The starting design is a 74-residue helical minibinder that lays its second and third helices against the target, a DUF664 domain-containing protein from Mumia.

Target sequence: MSNDSAALDTLRAILLDQVDRIDDLVDDLTRDLPLPIGTYRPDGESNTVCWLVWHQARVLDDHGADLMGTLQAWTADSWYDELGLPFAKSATGYGQSPDEVATVVVSGEKLAGYHHDVTGRLRSFLHGVDVAGLRRIVDDRWDPPVTAAVRLVSMFDDSVQHLGQASYVRGLAERADLG

Starting design: SEKAAVAAILIEIIKNFVYAKSPEERREAMQVLNKLLKYYEEKSDESEEAKEILEMLEPVNKFLSYMEFYYFGQ

Backbone model:
């Protein structure tokens, strides 16, 4: 096994470990999720657990498909139809108003199903990618230009931030429901 | 033409997004784009012009998503 092969194996393991942790966060948030908890807002302006989980999966799908050169799970596997959201197919959640956020009323099972379809595609990509693929410039409009590896880090970072927000809101919701 | 009118609106959306002085102003610019996307998605099966307009909107939506993603943390 060459030095490049061993380094690639380690990098792949690190990236897959991050995907594992993201999946664990989503599973924790969506397992037996009561809809009142999933749609809770601490005020009239806050994002909800349902929206945050959907949004992070939607961004992983959109940016991931762009990176991988594939169709998005959202449309190719009919998750747009399955979730039945009142948005354009192209909607990712960016710029949505509090009223639009509130319309994301989706079961934990459907949220997890969509998320796992997306991360399954990312895992398949990670298992097959080589060093050249990870070093490839995927967006040269930035300084420094964005490599595939950096795009993946950015995608996972964004997902974890939104899932952290969802975990925080869920805790608020559960305490409000009990009191 | 309708396409030219939408292109002018789109230029204004980009300008308002890029030069926004607050996250709220950026969200407002994106809300206008989201409305255009929804409208033309609904019309695209009925009208070739609507489909062409949608094809013009989609790359801008993608680019602004990446700007939000990389520069503004959302």
């Amino acid at each position: 096994m060459s030095n490049d092969s061993a380094a690639l194996d380690t990098l792949r393991a690190i990236l897959l470990d991050q995907v594992d942790r993201i999946d664990d966060l989503v599973d924790d948030l969506t397992r037996d999720l009561p809809l009142p908890i999933g749609t809770y807002r601490p005020d009239g302006e806050s994002n909800t657990v349902c929206w945050l989980v959907w949004h992070q999966a939607r961004v992983l799908d959109d940016h991931g498909a762009d990176l991988m050169g594939t169709l998005q799970a959202w449309t190719a596997d009919s998750w747009y139809d399955e979730l039945g959201l009142p948005f354009a197919k192209s909607a990712t959640g960016y710029g949505q108003s509090p009223d639009e956020v509130a319309t994301v009323v989706v079961s934990g099972e459907k949220l997890a199903g969509y998320h796992h379809d997306v991360t399954g595609r990312l895992r398949s990509f990670l298992h097959g990618v080589d060093v050249a693929g990870l070093r490839r410039i995927v967006d040269d409009r930035w300084d420094p230009p964005v490599t595939a590896a950096v795009r993946l880090v950015s995608m996972f970072d964004d997902s974890v931030q939104h899932l952290g927000q969802a975990s925080y809101v869920r805790g608020l919701a559960e305490r409000a429901d009990l009191g | 033409s309708e396409k030219a009118a939408v292109a002018a609106i789109l230029i204004e959306i980009i300008k308002n997004f890029v030069y926004a002085k607050s996250p709220e102003e950026r969200r407002e610019a994106m809300q206008v784009l989201n409305k255009l996307l929804k409208y033309y998605e609904e019309k695209s099966d009925e009208s070739e012009e609507a489909k062409e307009i949608l094809e013009m909107l989609e790359p801008v939506n993608k680019f602004l998503s990446y700007m939000e993603f990389y520069y503004f943390g959302q």

The binder's second helix follows a target loop running from Pro86 to Gly95. Its third helix sets Phe69 against the target's Val59, His63 and Met155, with Tyr70 and Tyr71 on the target's Trp142. Every structure and outcome here is computed, and none has been confirmed by experiment. Each round mutates the parent, meaning the best design so far, and mutated positions always belong to the binder.

With aspartate in place of Glu41, is the binder worse than its parent? No, it is predicted to be better, and the mutation stays. The shorter acid still rests on the target's Ala88 but gives up backbone hydrogen bonds to Lys89 and Ser90. Elsewhere, binder Lys62 gains a salt bridge to target Asp66, which may help, as the local losses do not explain the gain.

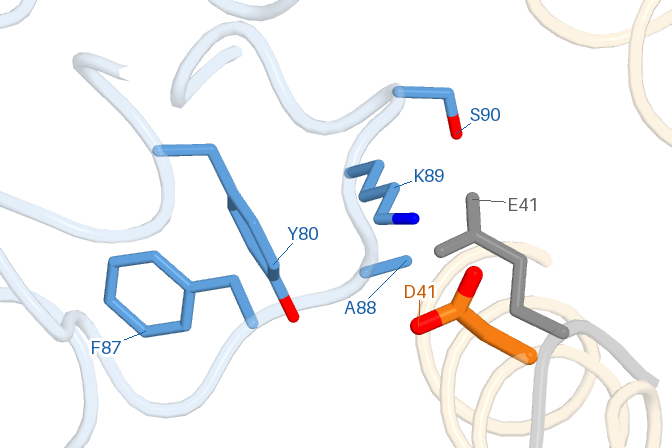
Aspartate in place of Glu41 near target Ala88, Lys89 and Ser90, with the old side chain gray, the new one orange and target residues blue. Only one of the repeated predictions is pictured each time, with dashes for its possible hydrogen bonds; only those that persist from model to model count as bonds in the text.

Do tyrosine in place of Glu68 and histidine in place of Gly73 reduce affinity? No, they raise predicted affinity, and both carry forward. Glu68 hydrogen-bonded to the target's Tyr94, whereas the new ring lies against both Tyr94 and Gly95. His73, in a binder loop, only brushes the target's Asp158 and Gln161. The broader packing is a plausible cause, but neither mutation is tested alone.

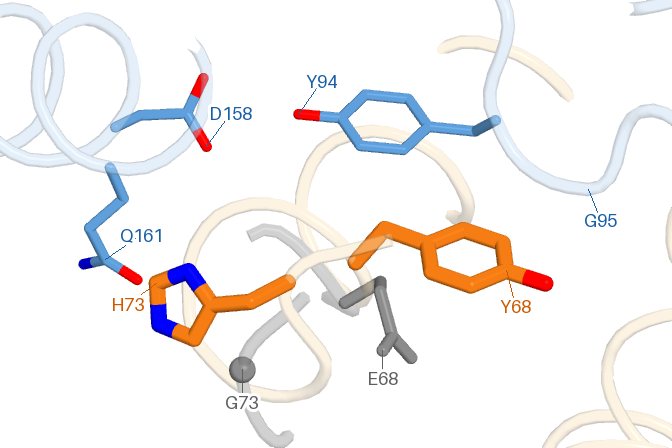
Tyrosine in place of Glu68 and histidine in place of Gly73, with target Tyr94, Gly95, Asp158 and Gln161.

What happens with leucine in place of Gln31, aspartate in place of Lys38 and leucine in place of Tyr68? Predicted binding falls sharply. Leu31 cannot keep glutamine's hydrogen bond to the target's Gly95 backbone, and Leu68 touches Tyr94 but not Gly95. Asp38 trades a backbone hydrogen bond at target Pro86 for one at Ala88, and brings its negative charge near Glu100. Any of these could contribute.

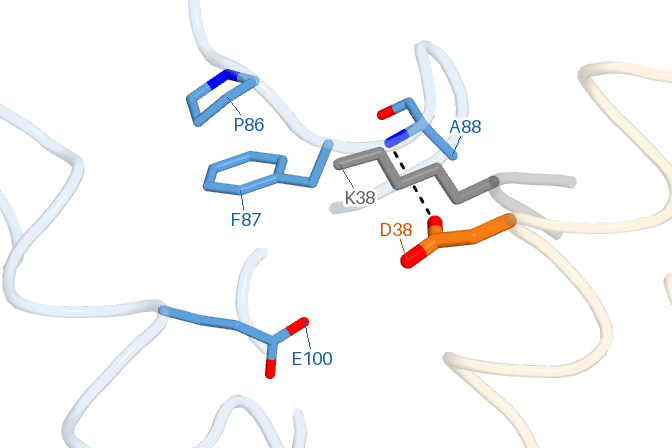
Aspartate in place of Lys38, with target Pro86, Ala88 and Glu100.

Which way do histidine in place of Met30, tryptophan in place of Lys38 and glutamate in place of Phe69 push binding? Steeply downward, in the model. His30 keeps methionine's contacts, while Trp38 swaps a hydrogen bond for packing along the target loop. Glu69 hydrogen-bonds to target His63 and Ser154 but loses Val59 and sits near Asp158. An acid in a partly greasy pocket, beside another acid, is a likely culprit, though not a proven one.

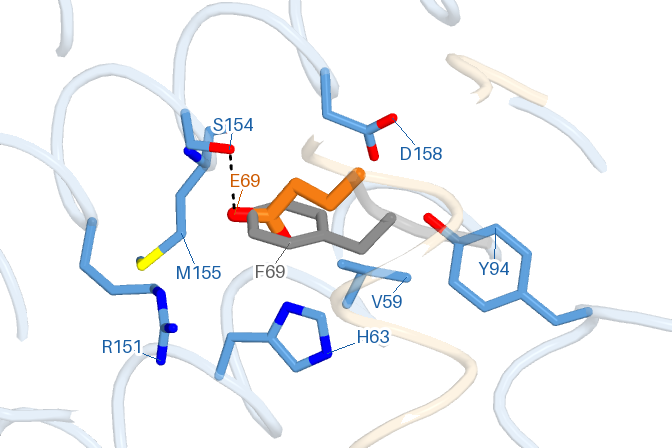
Glutamate in place of Phe69, with target Val59, His63, Ser154, Met155 and Asp158.

Is a variant with arginine in place of Asn34, glutamate in place of Asp41 and alanine in place of Tyr68 worse than the parent? Yes, it is predicted to be far worse. In the parent, Asn34 hydrogen-bonds to the target's Tyr94 backbone, Asp41 touches Ala88, and Tyr68 covers Tyr94 and Gly95. The variant cannot be placed reliably on the target, so there are no new contacts to interpret.

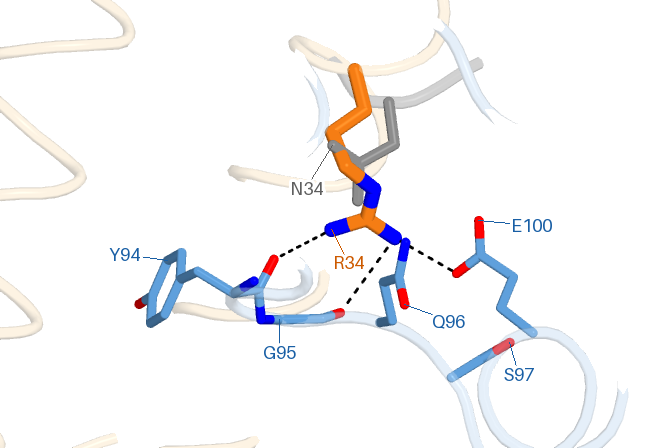
Arginine in place of Asn34, with target Tyr94, Gly95 and Gln96.

Do phenylalanine in place of Lys62, leucine in place of Phe63 and glutamine in place of Phe69 lower affinity? Yes, modelled affinity drops. Phe62 packs against target Asp62 and Asp66 but cannot form lysine's salt bridges, while Leu63 settles on target Arg141 and Trp142. Gln69 gains hydrogen bonds but leaves the target's Val59 and Met155. Lost charge pairing and lost hydrophobic packing may both matter.

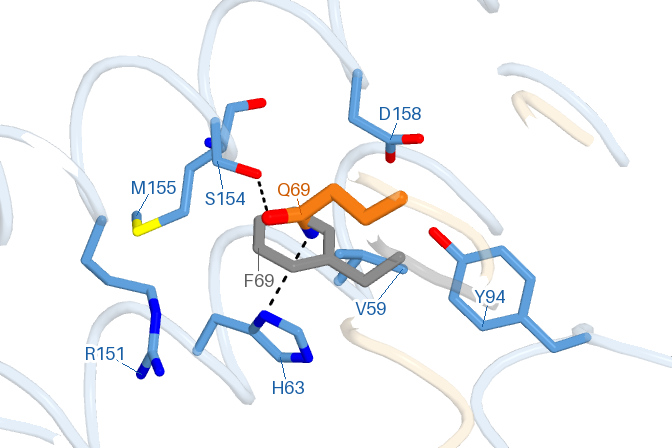
Glutamine in place of Phe69, with target Val59, His63, Ser154 and Met155.

Suppose aspartate goes in place of Tyr66: what happens to binding? It is predicted to increase, and this becomes the parent. The tyrosine packed on target His63 and hydrogen-bonded to target Asp66 and Arg151. Aspartate gives those up for a salt bridge with target Arg141, which seems to outweigh sitting near the negative Asp62. Binder Asn61 also picks up a hydrogen bond to the target's Ser90 backbone.

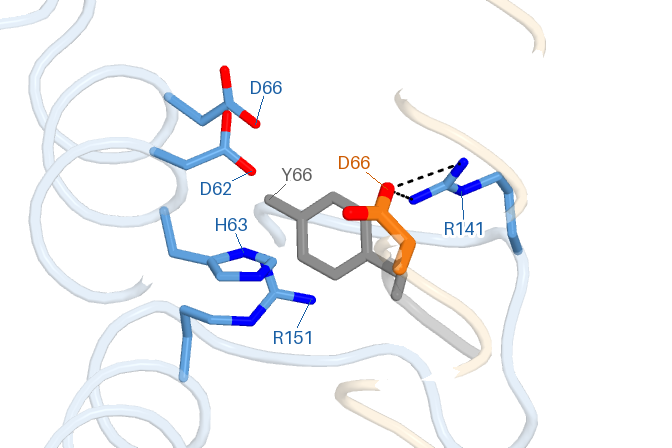
Aspartate in place of Tyr66, with target Asp62, His63, Asp66, Arg141 and Arg151.

In which direction does methionine in place of Asp41 move binding? Downward, by prediction. The longer, nonpolar side chain reaches the target's Phe87 as well as Ala88, but binder Lys62 loses its salt bridge to target Asp66. Extra packing here apparently does not make up for shifts elsewhere.

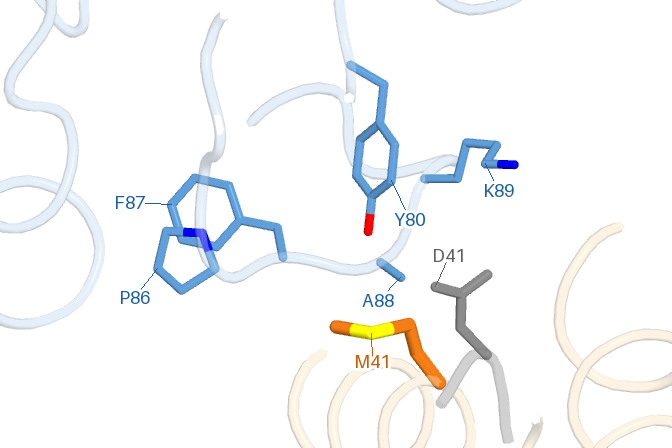
Methionine in place of Asp41, with target Phe87 and Ala88.

Do histidine in place of Arg27 and histidine in place of Tyr68 make a poorer binder than the parent? Yes, computed binding is much weaker. His27 still touches target Gly95, and His68 keeps the packing on Tyr94 and adds a hydrogen bond. However, binder Met30 and Gln31 lose their hold on Gly95 as other contacts form. The loop contacts seem to rearrange, but they do not clearly explain so large a drop.

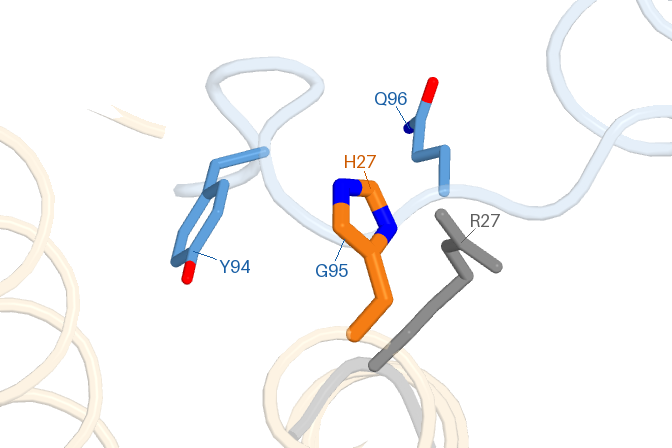
Histidine in place of Arg27, with target Tyr94, Gly95 and Gln96.

Does glycine in place of Asp41 reduce affinity? Yes, in the prediction it does. With no side chain, the position loses its contact with target Ala88, and glycine also tends to loosen a helix. Aspartate has now outdone glutamate, methionine and glycine, suggesting that a short side chain fits best against this loop.

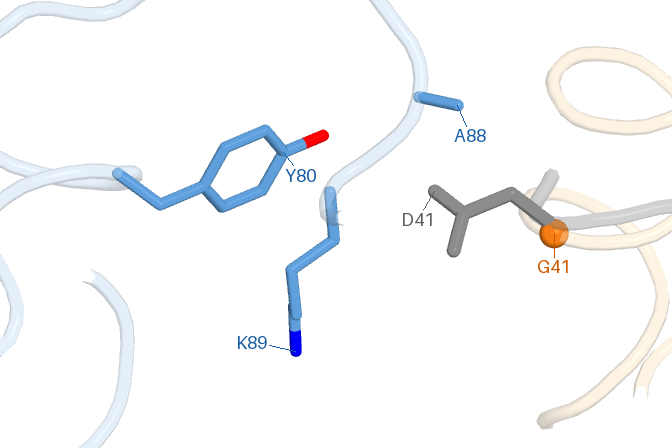
Glycine in place of Asp41, with target Tyr80, Ala88 and Lys89.

What becomes of binding with asparagine in place of the binder's Asp66? It is expected to decrease. Asparagine is nearly the same shape but uncharged, so the salt bridge to target Arg141 disappears, leaving only glancing contact with it and His63. This close comparison suggests that the charge is what counts.

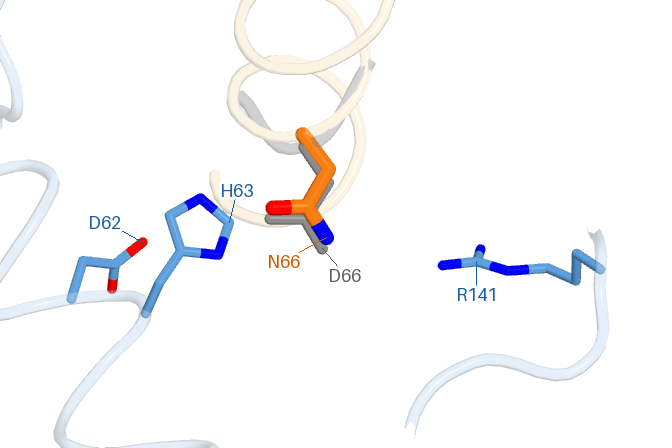
Asparagine in place of binder Asp66, with target Asp62, His63 and Arg141.

Where do tryptophan in place of Phe69 and methionine in place of Tyr70 take binding? Far downward, according to the model. Trp69 keeps most of phenylalanine's target neighbours but loses Arg151, while Met70 keeps target Trp142 but loses Val146. The larger ring may fit the pocket poorly, or the tyrosine may be missed, and this round cannot tell which.

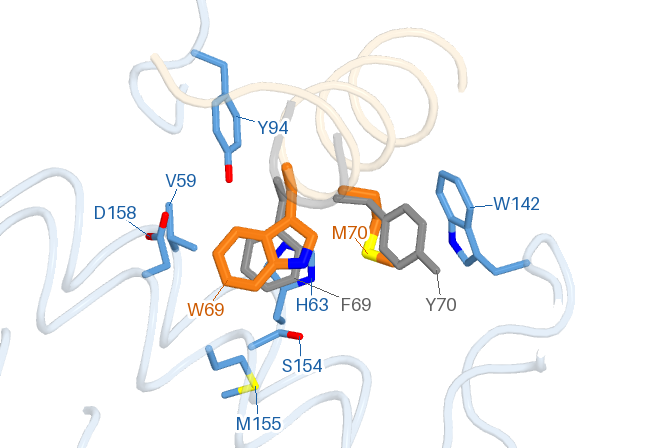
Tryptophan in place of Phe69 and methionine in place of Tyr70, with target Val59, His63, Trp142 and Met155.

Is the binder worse off with arginine in place of Lys62 and asparagine in place of Asp66? Yes, predicted binding is far weaker. Asn66 again forfeits the salt bridge to target Arg141. Arg62 pairs with target Asp62 but, unlike lysine, not with target Asp66. The fall is greater than with asparagine alone, so a positive charge at 62 is probably not enough without the right geometry.

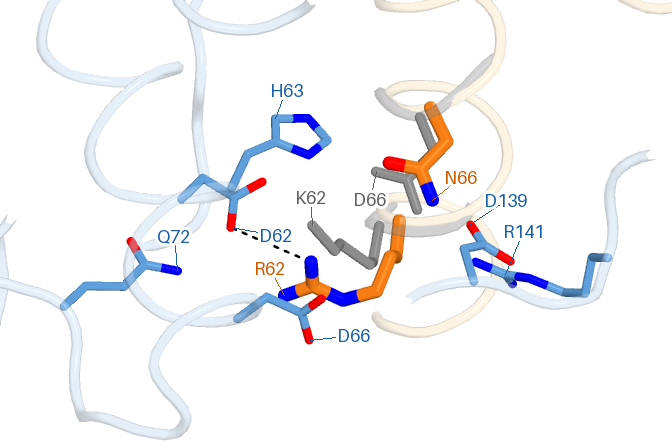
Arginine in place of Lys62 and asparagine in place of binder Asp66, with target Asp62, Asp66 and Arg141.

Does histidine in place of the binder's Asp66 cost affinity? Yes, it is predicted to cost a great deal. The ring rests on target His63 and makes no salt bridge with Arg141, and binder Lys62 no longer packs on target Asp62. Like tyrosine and asparagine, histidine lacks the negative charge this spot seems to favor.

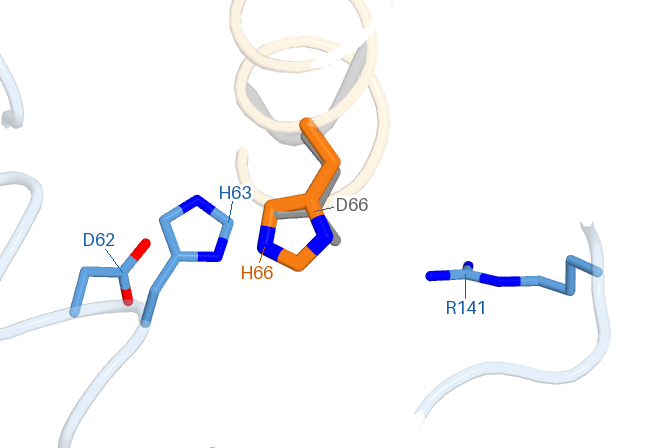
Histidine in place of binder Asp66, with target Asp62, His63 and Arg141.

What happens on introducing lysine in place of Arg27, isoleucine in place of Met67 and glutamate in place of Gln74? Modelled binding increases, and all three are kept. Lys27 stays on target Gly95 and adds a hydrogen bond to the Gln96 backbone. Ile67, like methionine, only grazes target Trp142. Glu74 turns a faint touch on target Tyr94 into packing, and its backbone hydrogen-bonds to His162. Positions 27 and 74 look the likelier contributors, but the credit cannot be divided.

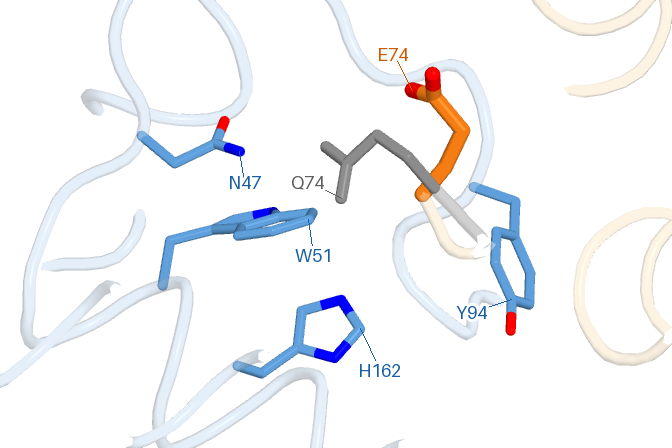
Glutamate in place of Gln74, with target Trp51, Tyr94 and His162.

In which direction does histidine in place of Lys62 push binding? Sharply downward, in the prediction. Shorter and mostly neutral, histidine loses the salt bridges to target Asp62 and Asp66 and hardly reaches Asp62 at all. The neighbouring binder Asp66 also stops packing on target Arg141. Lysine's reach and charge both appear to matter.

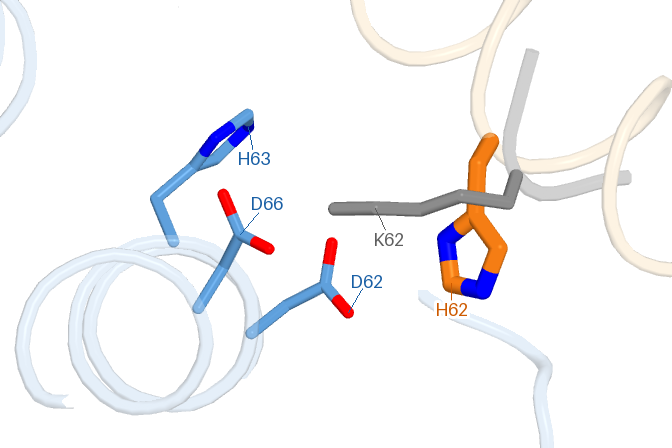
Histidine in place of Lys62, with target Asp62, His63 and Asp66.

The best design overall carries Lys27, Asp41, Asp66, Ile67, Tyr68, His73 and Glu74. It is predicted to bind far better than the starting design, with a confidently modelled interface.

Final design: SEKAAVAAILIEIIKNFVYAKSPEERKEAMQVLNKLLKYYDEKSDESEEAKEILEMLEPVNKFLSDIYFYYFHE

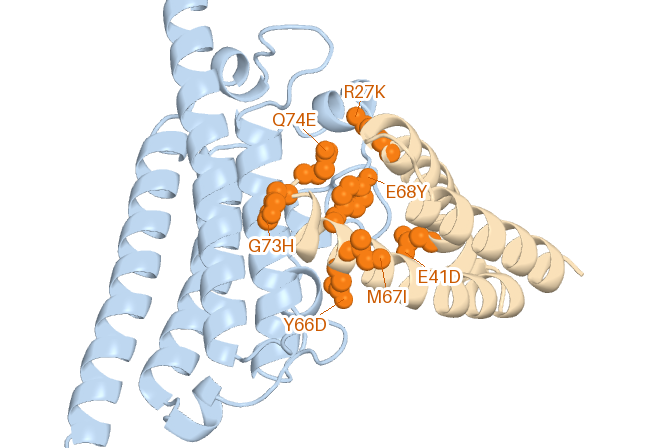
The final complex, with the target pale blue, the binder pale orange and side chains that differ from the start as orange spheres.

On the binder's third helix, the predictions favor matched charges: lysine at 62 for the target's Asp62 and Asp66, and aspartate at 66 for its Arg141. They disfavor histidine at either position and asparagine at 66. They also favor keeping Phe69 in the pocket around target Val59, His63 and Met155, Tyr68 on target Tyr94, and Tyr70 on target Trp142, although replacements for these rings were only tested alongside other mutations.

Along the target loop, the preferred design holds the backbone through hydrogen bonds from binder Lys27, Gln31, Asn34, Lys38 and Asn61, and packs Met30 on target Tyr94 and Gly95. At 41, the predictions favor a short aspartate over glutamate, methionine or glycine. They also suggest avoiding polar side chains at 69, and acids that face target Asp158 or Glu100.